Nanobody variants against an SCP2 domain

How can a binder cover greasy side chains while satisfying the polar groups that lie among them? That is the problem posed by this site on an SCP2 domain-containing protein from Chloroflexota. Its largely helical surface mixes hydrophobic residues with amides and backbone groups, which need hydrogen-bond partners once water is displaced.

Target sequence: MADIVPYLERIRAHFELPETREAFRGFARTIQFIITDLRRNFVLSIAQDGSATLTEETLPQPDITFTTSSDTLAGILDGTVNPQLALITRKLKVSGKMEDLAKLQKLF

Starting nanobody: QLQLVESGGGLVQAGGSMRLSCAASGTISYYIVGWHRQAPGKQRELVAKIWPREINYDDSVKGRFTISRDNTKNTVYLQMNSLKVEDTAVYYCAASGLWTPDWNYWGQGTQVTVSS

Predicted starting complex, target first:
């Protein structure tokens, strides 16, 4: 099991970069991370101005949901796990609009 | 919109070496990048792909081809050594988003011809 909070904070911290803020301006979305082995849920909330906050909570209707284990998410963010292979092998489940998901690849 | 441009193809004798380059208009590290090839009369096939710390090769090129990435030049390379006549093909650079199984962006291709 990986300590997932530093990894999720790495994603949130990307939004402190000016280029990230500008790229996500107007992209107000909620992204839920369901971490199955830890039984913990996290939400990254992107605001209209391109800023972001990370909270530990569960939303009923997030815009985007990633469902995965702590080790799989850590491996994706470290570049040791191929995200497409994780999808094919059902180690990663993703839901949301395709255009929204395409925009998020800048964070990984 | 990611644009990909291949270069480095041409004519080479069997046993020789050649390096292909794939330059990207956007940040290449955001994508899984693959080199594909299509020989005359054959289906396009994946030859090699690269994600930050994961590299995969088709069995027919293992030990002879090396895929690499230079993020400062926003470029992916395919170093091809010990070339065989069977390696003759149009070589394409392609990129795939992380959350889809499809190759979404393609270059126009560069011809590699290996003569005996």
């Amino acid at each position: 099991m990986a300590d997932i909070v530093p990894y999720l904070e790495r994603i949130r911290a990307h939004f402190e970069l000016p280029e990230t803020r500008e790229a996500f301006r107007g992209f107000a979305r909620t992204i839920q991370f369901i971490i199955t082995d830890l039984r913990r849920n996290f939400v990254l909330s992107i605001a209209q101005d391109g800023s972001a906050t990370l909270t530990e909570e569960t939303l009923p209707q997030p815009d985007i949901t990633f469902t995965t284990s702590s080790d799989t998410l850590a491996g994706i963010l470290d570049g040791t796990v191929n995200p497409q292979l994780a999808l094919i092998t059902r180690k990663l489940k993703v839901s949301g609009k395709m255009e929204d998901l395409a925009k998020l690849q800048k964070l990984f | 919109q990611l644009q990909l441009v291949e270069s480095g193809g041409g004519l080479v004798q069997a046993g020789g070496s050649m390096r292909l380059s794939c330059a990207a208009s956007g940040t290449i590290s955001y994508y899984i990048v693959g080199w594909h090839r299509q020989a005359p009369g054959k289906q396009r096939e994946l030859v090699a792909k690269i994600w930050p710390r994961e590299i995969n090769y088709d069995d027919s090129v293992k030990g002879r081809f090396t895929i690499s990435r230079d993020n400062t030049k926003n470029t992916v390379y395919l170093q091809m050594n010990s070339l065989k006549v069977e390696d003759t093909a149009v070589y394409y650079c392609a990129a795939s988003g992380l959350w889809t199984p499809d190759w979404n962006y393609w270059g126009q291709g560069t011809q590699v011809t290996v003569s005996s």

All structures and outcomes here come from a prediction model and its scoring of the interface, not from experiment. Numbering is sequential along each chain, with no antibody scheme. Each variant is compared with the reference, the best design so far, initially the starting nanobody.

What does W51N do in the binder's CDR2?

Prediction: The variant is less likely to bind, by the model. W51 rests against target G79 and P83, whereas with asparagine no reliable pose emerges. A small amide probably cannot replace the broad ring. W51 stays.

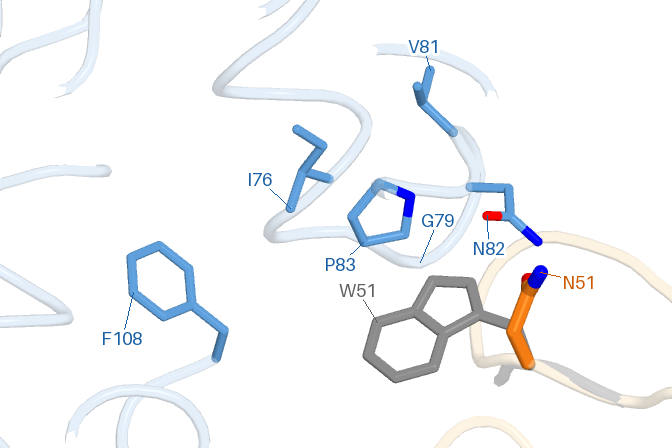
W51N overlaid on the reference pose, with the old side chain gray, the new one orange and target residues, including G79 and P83, blue. Only one of the repeated predictions is pictured each time, with dashes for its possible hydrogen bonds; the discussion ignores those that don't recur across predictions.

How does T100V fare in CDR3?

Prediction: Predicted affinity decreases. T100 touches target M98 and hydrogen-bonds through its backbone to target Q84. Valine has a similar shape, yet leaves the binder's placement uncertain. The contacts do not explain why the hydroxyl would matter. T100 is retained.

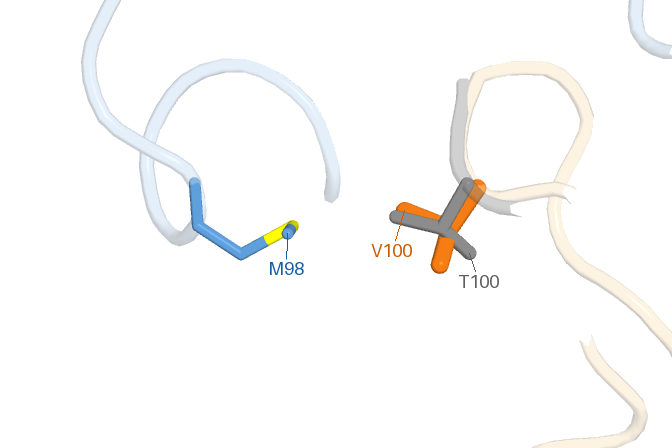
T100V beside target M98.

What follows from S96G, also in CDR3?

Prediction: The edit is predicted to destabilize the complex and is dropped. S96 hydrogen-bonds to target Q84. Glycine lacks the hydroxyl and may loosen the loop, either of which could explain why the model finds no convincing arrangement.

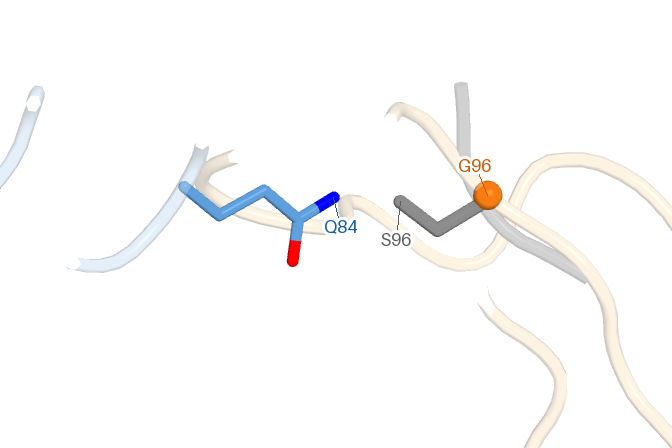
S96G overlaid on the reference pose near target Q84.

What is the effect of I32L in CDR1?

Prediction: The variant is inferior by the score. I32 lies against target Q84, while its isomer leucine yields no dependable pose. Shape, beyond hydrophobicity alone, seems to count here. The reference stands.

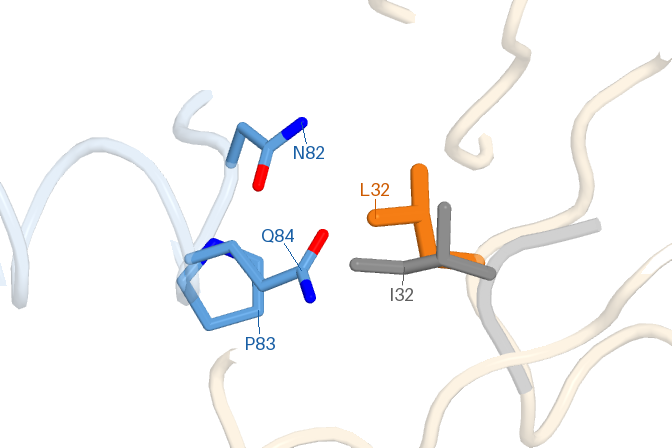
I32L with target N82, P83 and Q84.

How does the model respond to W99F in CDR3?

Prediction: The edit is expected to reduce affinity. W99 nestles among target F66, P83, L92, L101 and F108 and hydrogen-bonds to the L101 backbone. Phenylalanine is smaller and has no ring NH, which may be why its complex is uncertain. W99 stays.

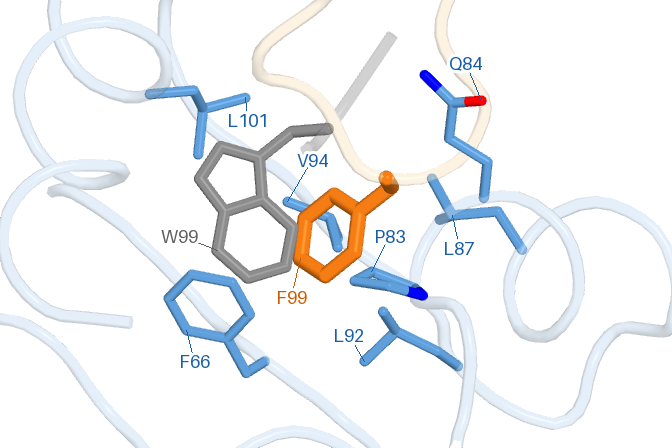
W99F overlaid on the reference pose among target F66, P83, L92 and L101.

What happens with Y30M in CDR1?

Prediction: Binding becomes less likely, by the model. Y30 leans on target K106, and the methionine variant cannot be placed with confidence. A flat ring may cover lysine's carbon chain better than a flexible thioether does. Y30 is kept.

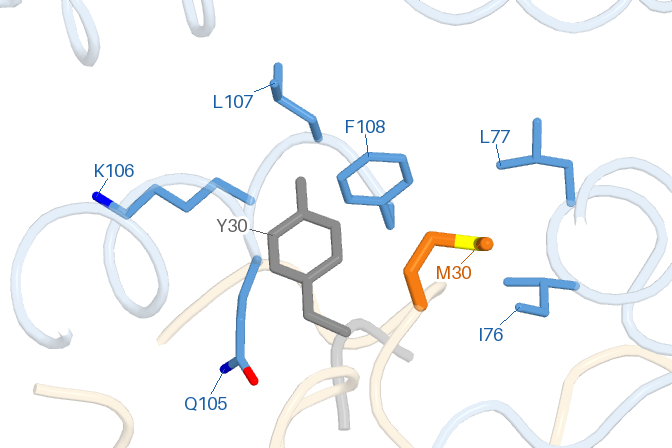
Y30M near target Q105, K106 and F108.

What does T100H do in CDR3?

Prediction: Predicted affinity decreases, so the edit is discarded. Threonine's contacts with target Q84 and M98 give way to an unresolved pose. Taken with valine, histidine suggests a preference for a side chain both small and polar.

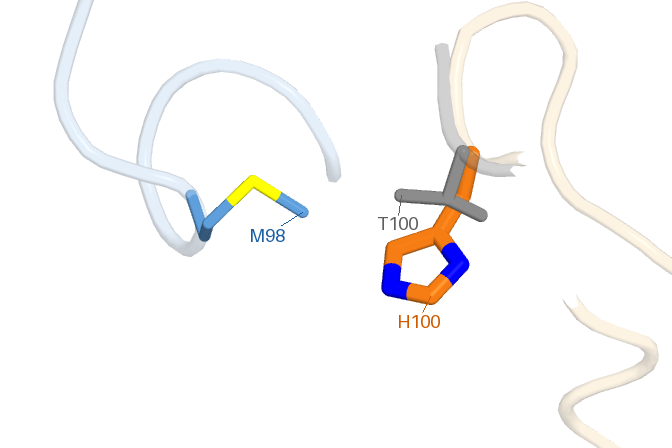
T100H overlaid on the reference pose beside target M98.

How does W51V compare in CDR2?

Prediction: It is inferior by the score, and W51 remains. No trustworthy pose replaces tryptophan's packing against target G79 and P83. Since polar and nonpolar replacements both lose, the ring's area is probably what matters.

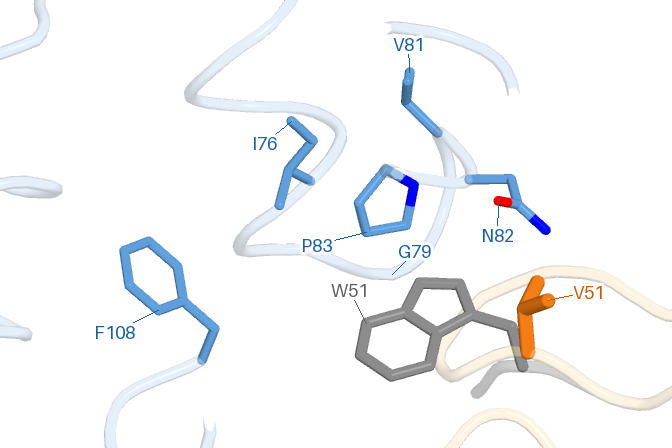
W51V overlaid on the reference pose near target G79 and P83.

What comes of I32N in CDR1?

Prediction: The edit is predicted to destabilize the complex. Asparagine could in principle hydrogen-bond to target Q84, which isoleucine touches, but the model settles on no clear pose. Lost nonpolar surface is a plausible cause. The reference is unchanged.

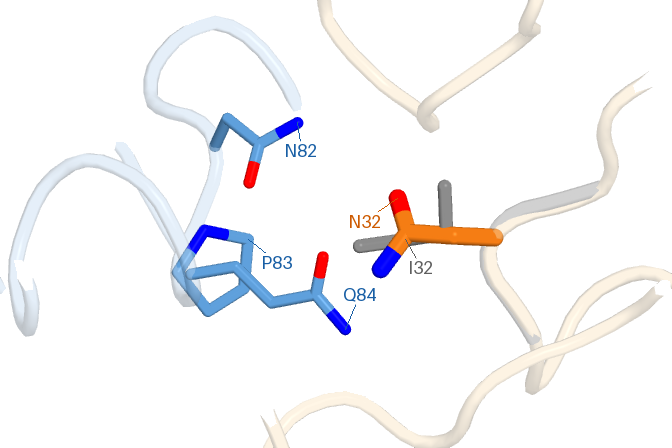
I32N overlaid on the reference pose by target N82, P83 and Q84.

What is the effect of R53N in CDR2?

Prediction: It is expected to reduce affinity. R53 hydrogen-bonds to the backbones of target D78 and G79 and lies against G79 and T80. With asparagine the placement is doubtful, perhaps because the shorter chain cannot reach D78. R53 stays.

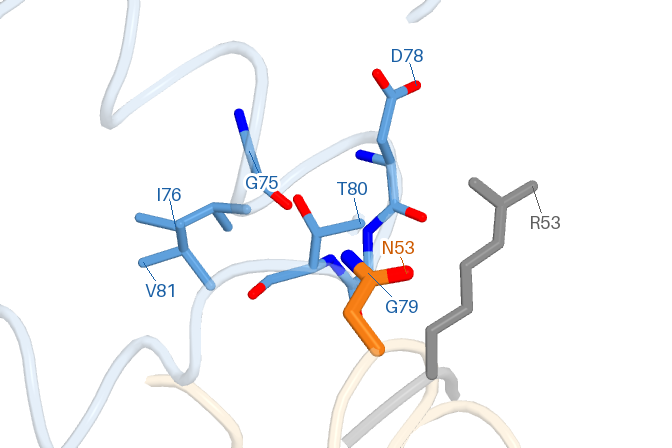
R53N overlaid on the reference pose near target D78, G79 and T80.

How does I32Y fare in CDR1?

Prediction: The variant is less likely to bind, by the model, and is set aside. Isoleucine's contact with target Q84 gives way to an unreliable pose, so the contacts cannot show whether tyrosine's bulk or its hydroxyl is responsible.

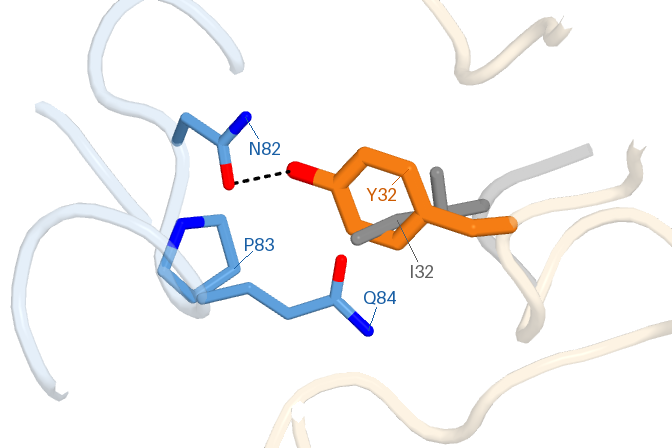
I32Y with target N82, P83 and Q84.

What does P52K do in CDR2?

Prediction: Predicted affinity increases. Proline only touches target G79. Lysine keeps that contact and hydrogen-bonds to the backbones of target L77 and F108, probably because its long chain carries an amine to oxygens that proline cannot serve.

Elsewhere, binder Y30 gains a backbone hydrogen bond to target Q105. Binder E54 bonds to the target's G79 backbone and switches from the backbone of N82 to its side chain, while binder R53 stops packing against target G79 and T80. The P52K variant becomes the reference.

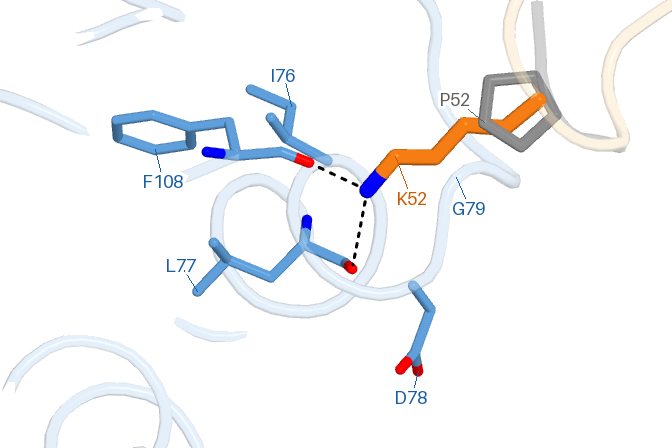
P52K near target L77, G79 and F108.

What follows from I32F in CDR1?

Prediction: The variant is superior by the score. Isoleucine touches only target Q84, whereas phenylalanine spreads across N82, P83 and Q84. This apparently outweighs the loss of hydrogen bonds from binder K52 to target L77 and from binder R53 and E54 to target G79.

A flat, nonpolar ring seems to suit this stretch. Tyrosine's hydroxyl may be unwelcome, though that variant lacks P52K, so the comparison is imperfect. The reference is now I32F+P52K.

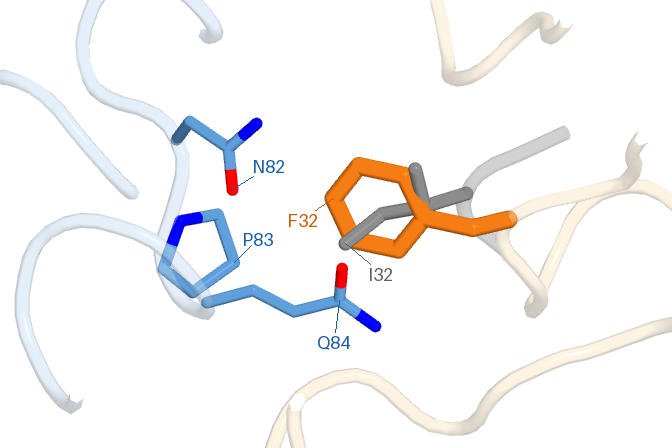
I32F with target N82, P83 and Q84.

What happens with E54W in CDR2?

Prediction: The edit is expected to enhance affinity greatly. Glutamate hydrogen-bonds to target N82. Tryptophan instead lies against target N82 and L85, and its backbone bonds to that of target G79. The indole probably shields nonpolar surface that a carboxylate covers poorly.

Neighbors may contribute too: binder K49 gains a hydrogen bond to target Q84, binder W51 reaches target I76, and binder R53 recovers its backbone bond to G79. I32F+P52K+E54W becomes the reference.

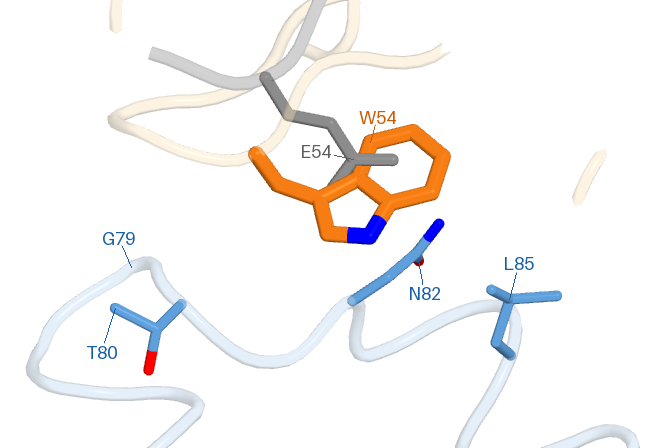
E54W near target G79, N82 and L85.

How does L98Y fare in CDR3?

Prediction: Predicted affinity decreases sharply. Tyrosine, like leucine, touches target P83, Q105 and F108 and keeps the backbone hydrogen bond to Q105, so its own contacts do not explain the result.

Its bulk may shift CDR2. Binder W51 trades target I76 for N82 and binder W54 picks up target T80, while binder K49 and K52 lose target Q84 and G79, respectively. L98 stays.

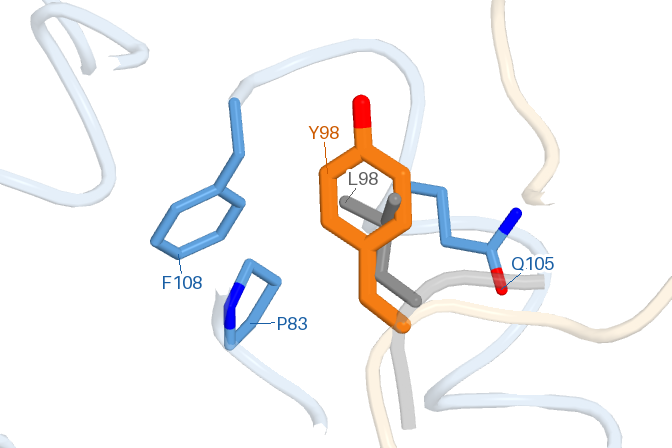
L98Y among target P83, Q105 and F108.

What does W99F do in the current reference?

Prediction: It is predicted to destabilize the complex severely. Here W99 contacts target F66, L87, L92, L101, Q105 and F108. Phenylalanine gains target P83 and V94 but loses L87 and L101, including the hydrogen bond to the L101 backbone.

Binder W51 and K52 also lose target I76 and G79, respectively, binder R53 bonds differently to G79, and binder P101 meets target Q84. The pocket appears to favor indole's size and NH, though this edit cannot separate the two. W99 is kept.

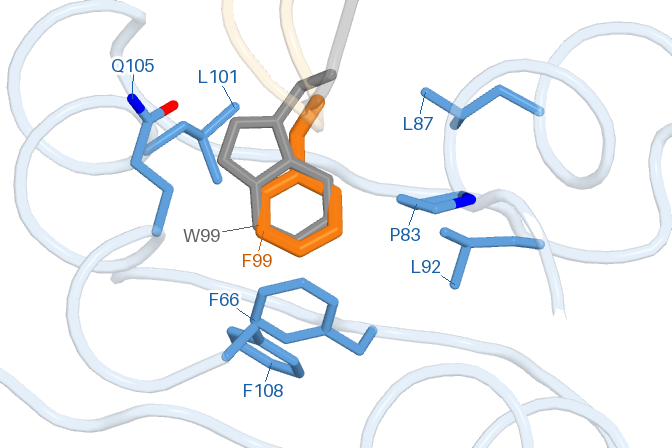
W99F among target F66, L87, L92, L101 and F108.

What is the effect of F32K in CDR1?

Prediction: The variant is far less likely to bind, by the model. Phenylalanine covers target N82, P83 and Q84, whereas lysine yields no credible pose. A flexible, charged chain is probably a poor match for this uncharged patch. F32 remains.

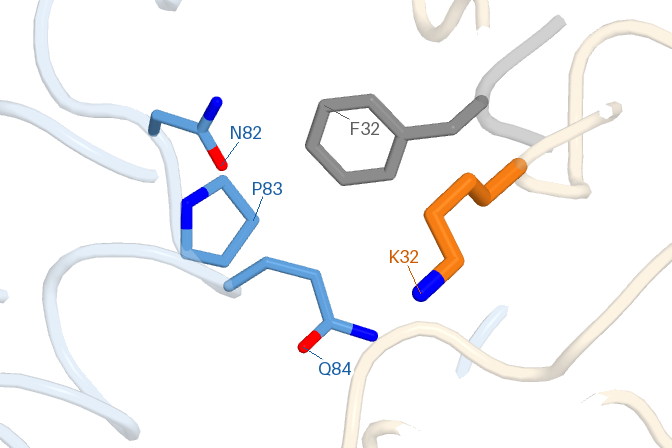
F32K with target N82, P83 and Q84.

What comes of K49I in CDR2?

Prediction: The edit is expected to reduce affinity greatly. K49 hydrogen-bonds to target Q84, while isoleucine makes no persistent contact with the target, presumably because it is shorter and has no side-chain donor. K49 is retained.

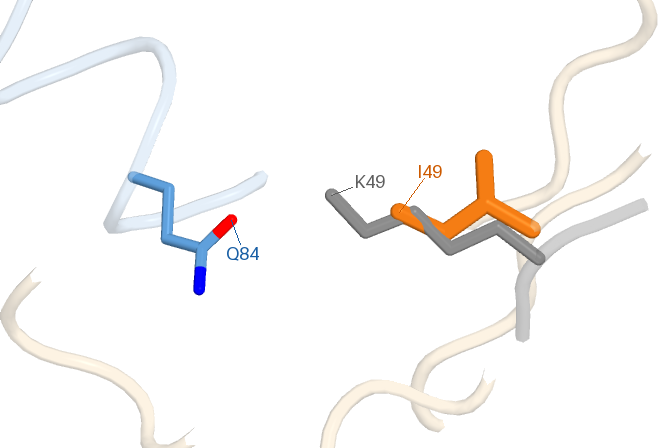
K49I near target Q84.

How does F32P compare in CDR1?

Prediction: It is far inferior by the score. Proline keeps target Q84 but gives up N82 and P83. Binder W54 gains target G79, T80 and V81, yet binder W51 and K52 both lose G79, and W51 also loses target I76. The phenyl ring may help seat CDR2 as well as supplying its own contacts. The edit is rejected.

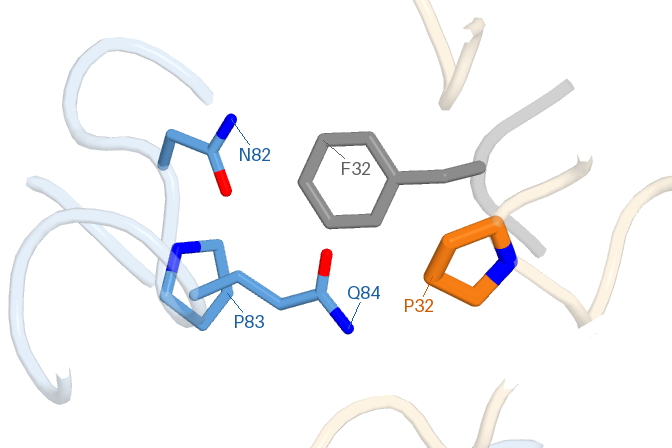
F32P with target N82, P83 and Q84.

The best design overall is I32F+P52K+E54W, which is far superior to the start by the score and has a confidently predicted interface.

Final sequence: QLQLVESGGGLVQAGGSMRLSCAASGTISYYFVGWHRQAPGKQRELVAKIWKRWINYDDSVKGRFTISRDNTKNTVYLQMNSLKVEDTAVYYCAASGLWTPDWNYWGQGTQVTVSS

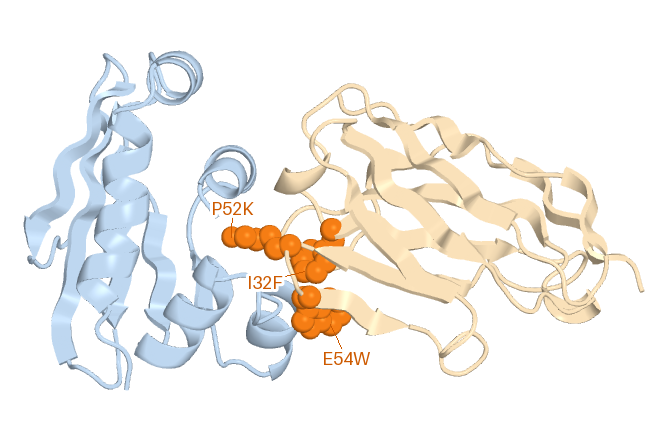
The whole final complex, with the target pale blue, the binder pale orange and the side chains from I32F+P52K+E54W as orange spheres.

The predictions favor a binder that fills the target's hydrophobic pocket around F66, L92 and L101 with tryptophan at position 99, flanked by leucine at 98. They also favor broad rings along the target stretch from I76 to L85, supplied by binder F32, W51 and W54, and they prefer binder Y30 against target K106.

For the polar groups, the model favors long donors at binder K52 and R53, which reach the target backbone at L77, D78 and F108. Target Q84 is best served by hydrogen bonds from binder K49 and S96 and the backbones of binder G97 and T100.

The binder edits to avoid, by these predictions, are smaller side chains at 51, 53 or 99, tyrosine at 98, methionine at 30, loss of the polar group at 49 or 96, and valine or histidine at 100. At position 32, phenylalanine is preferred, and even a close relative cannot be assumed to do the same job.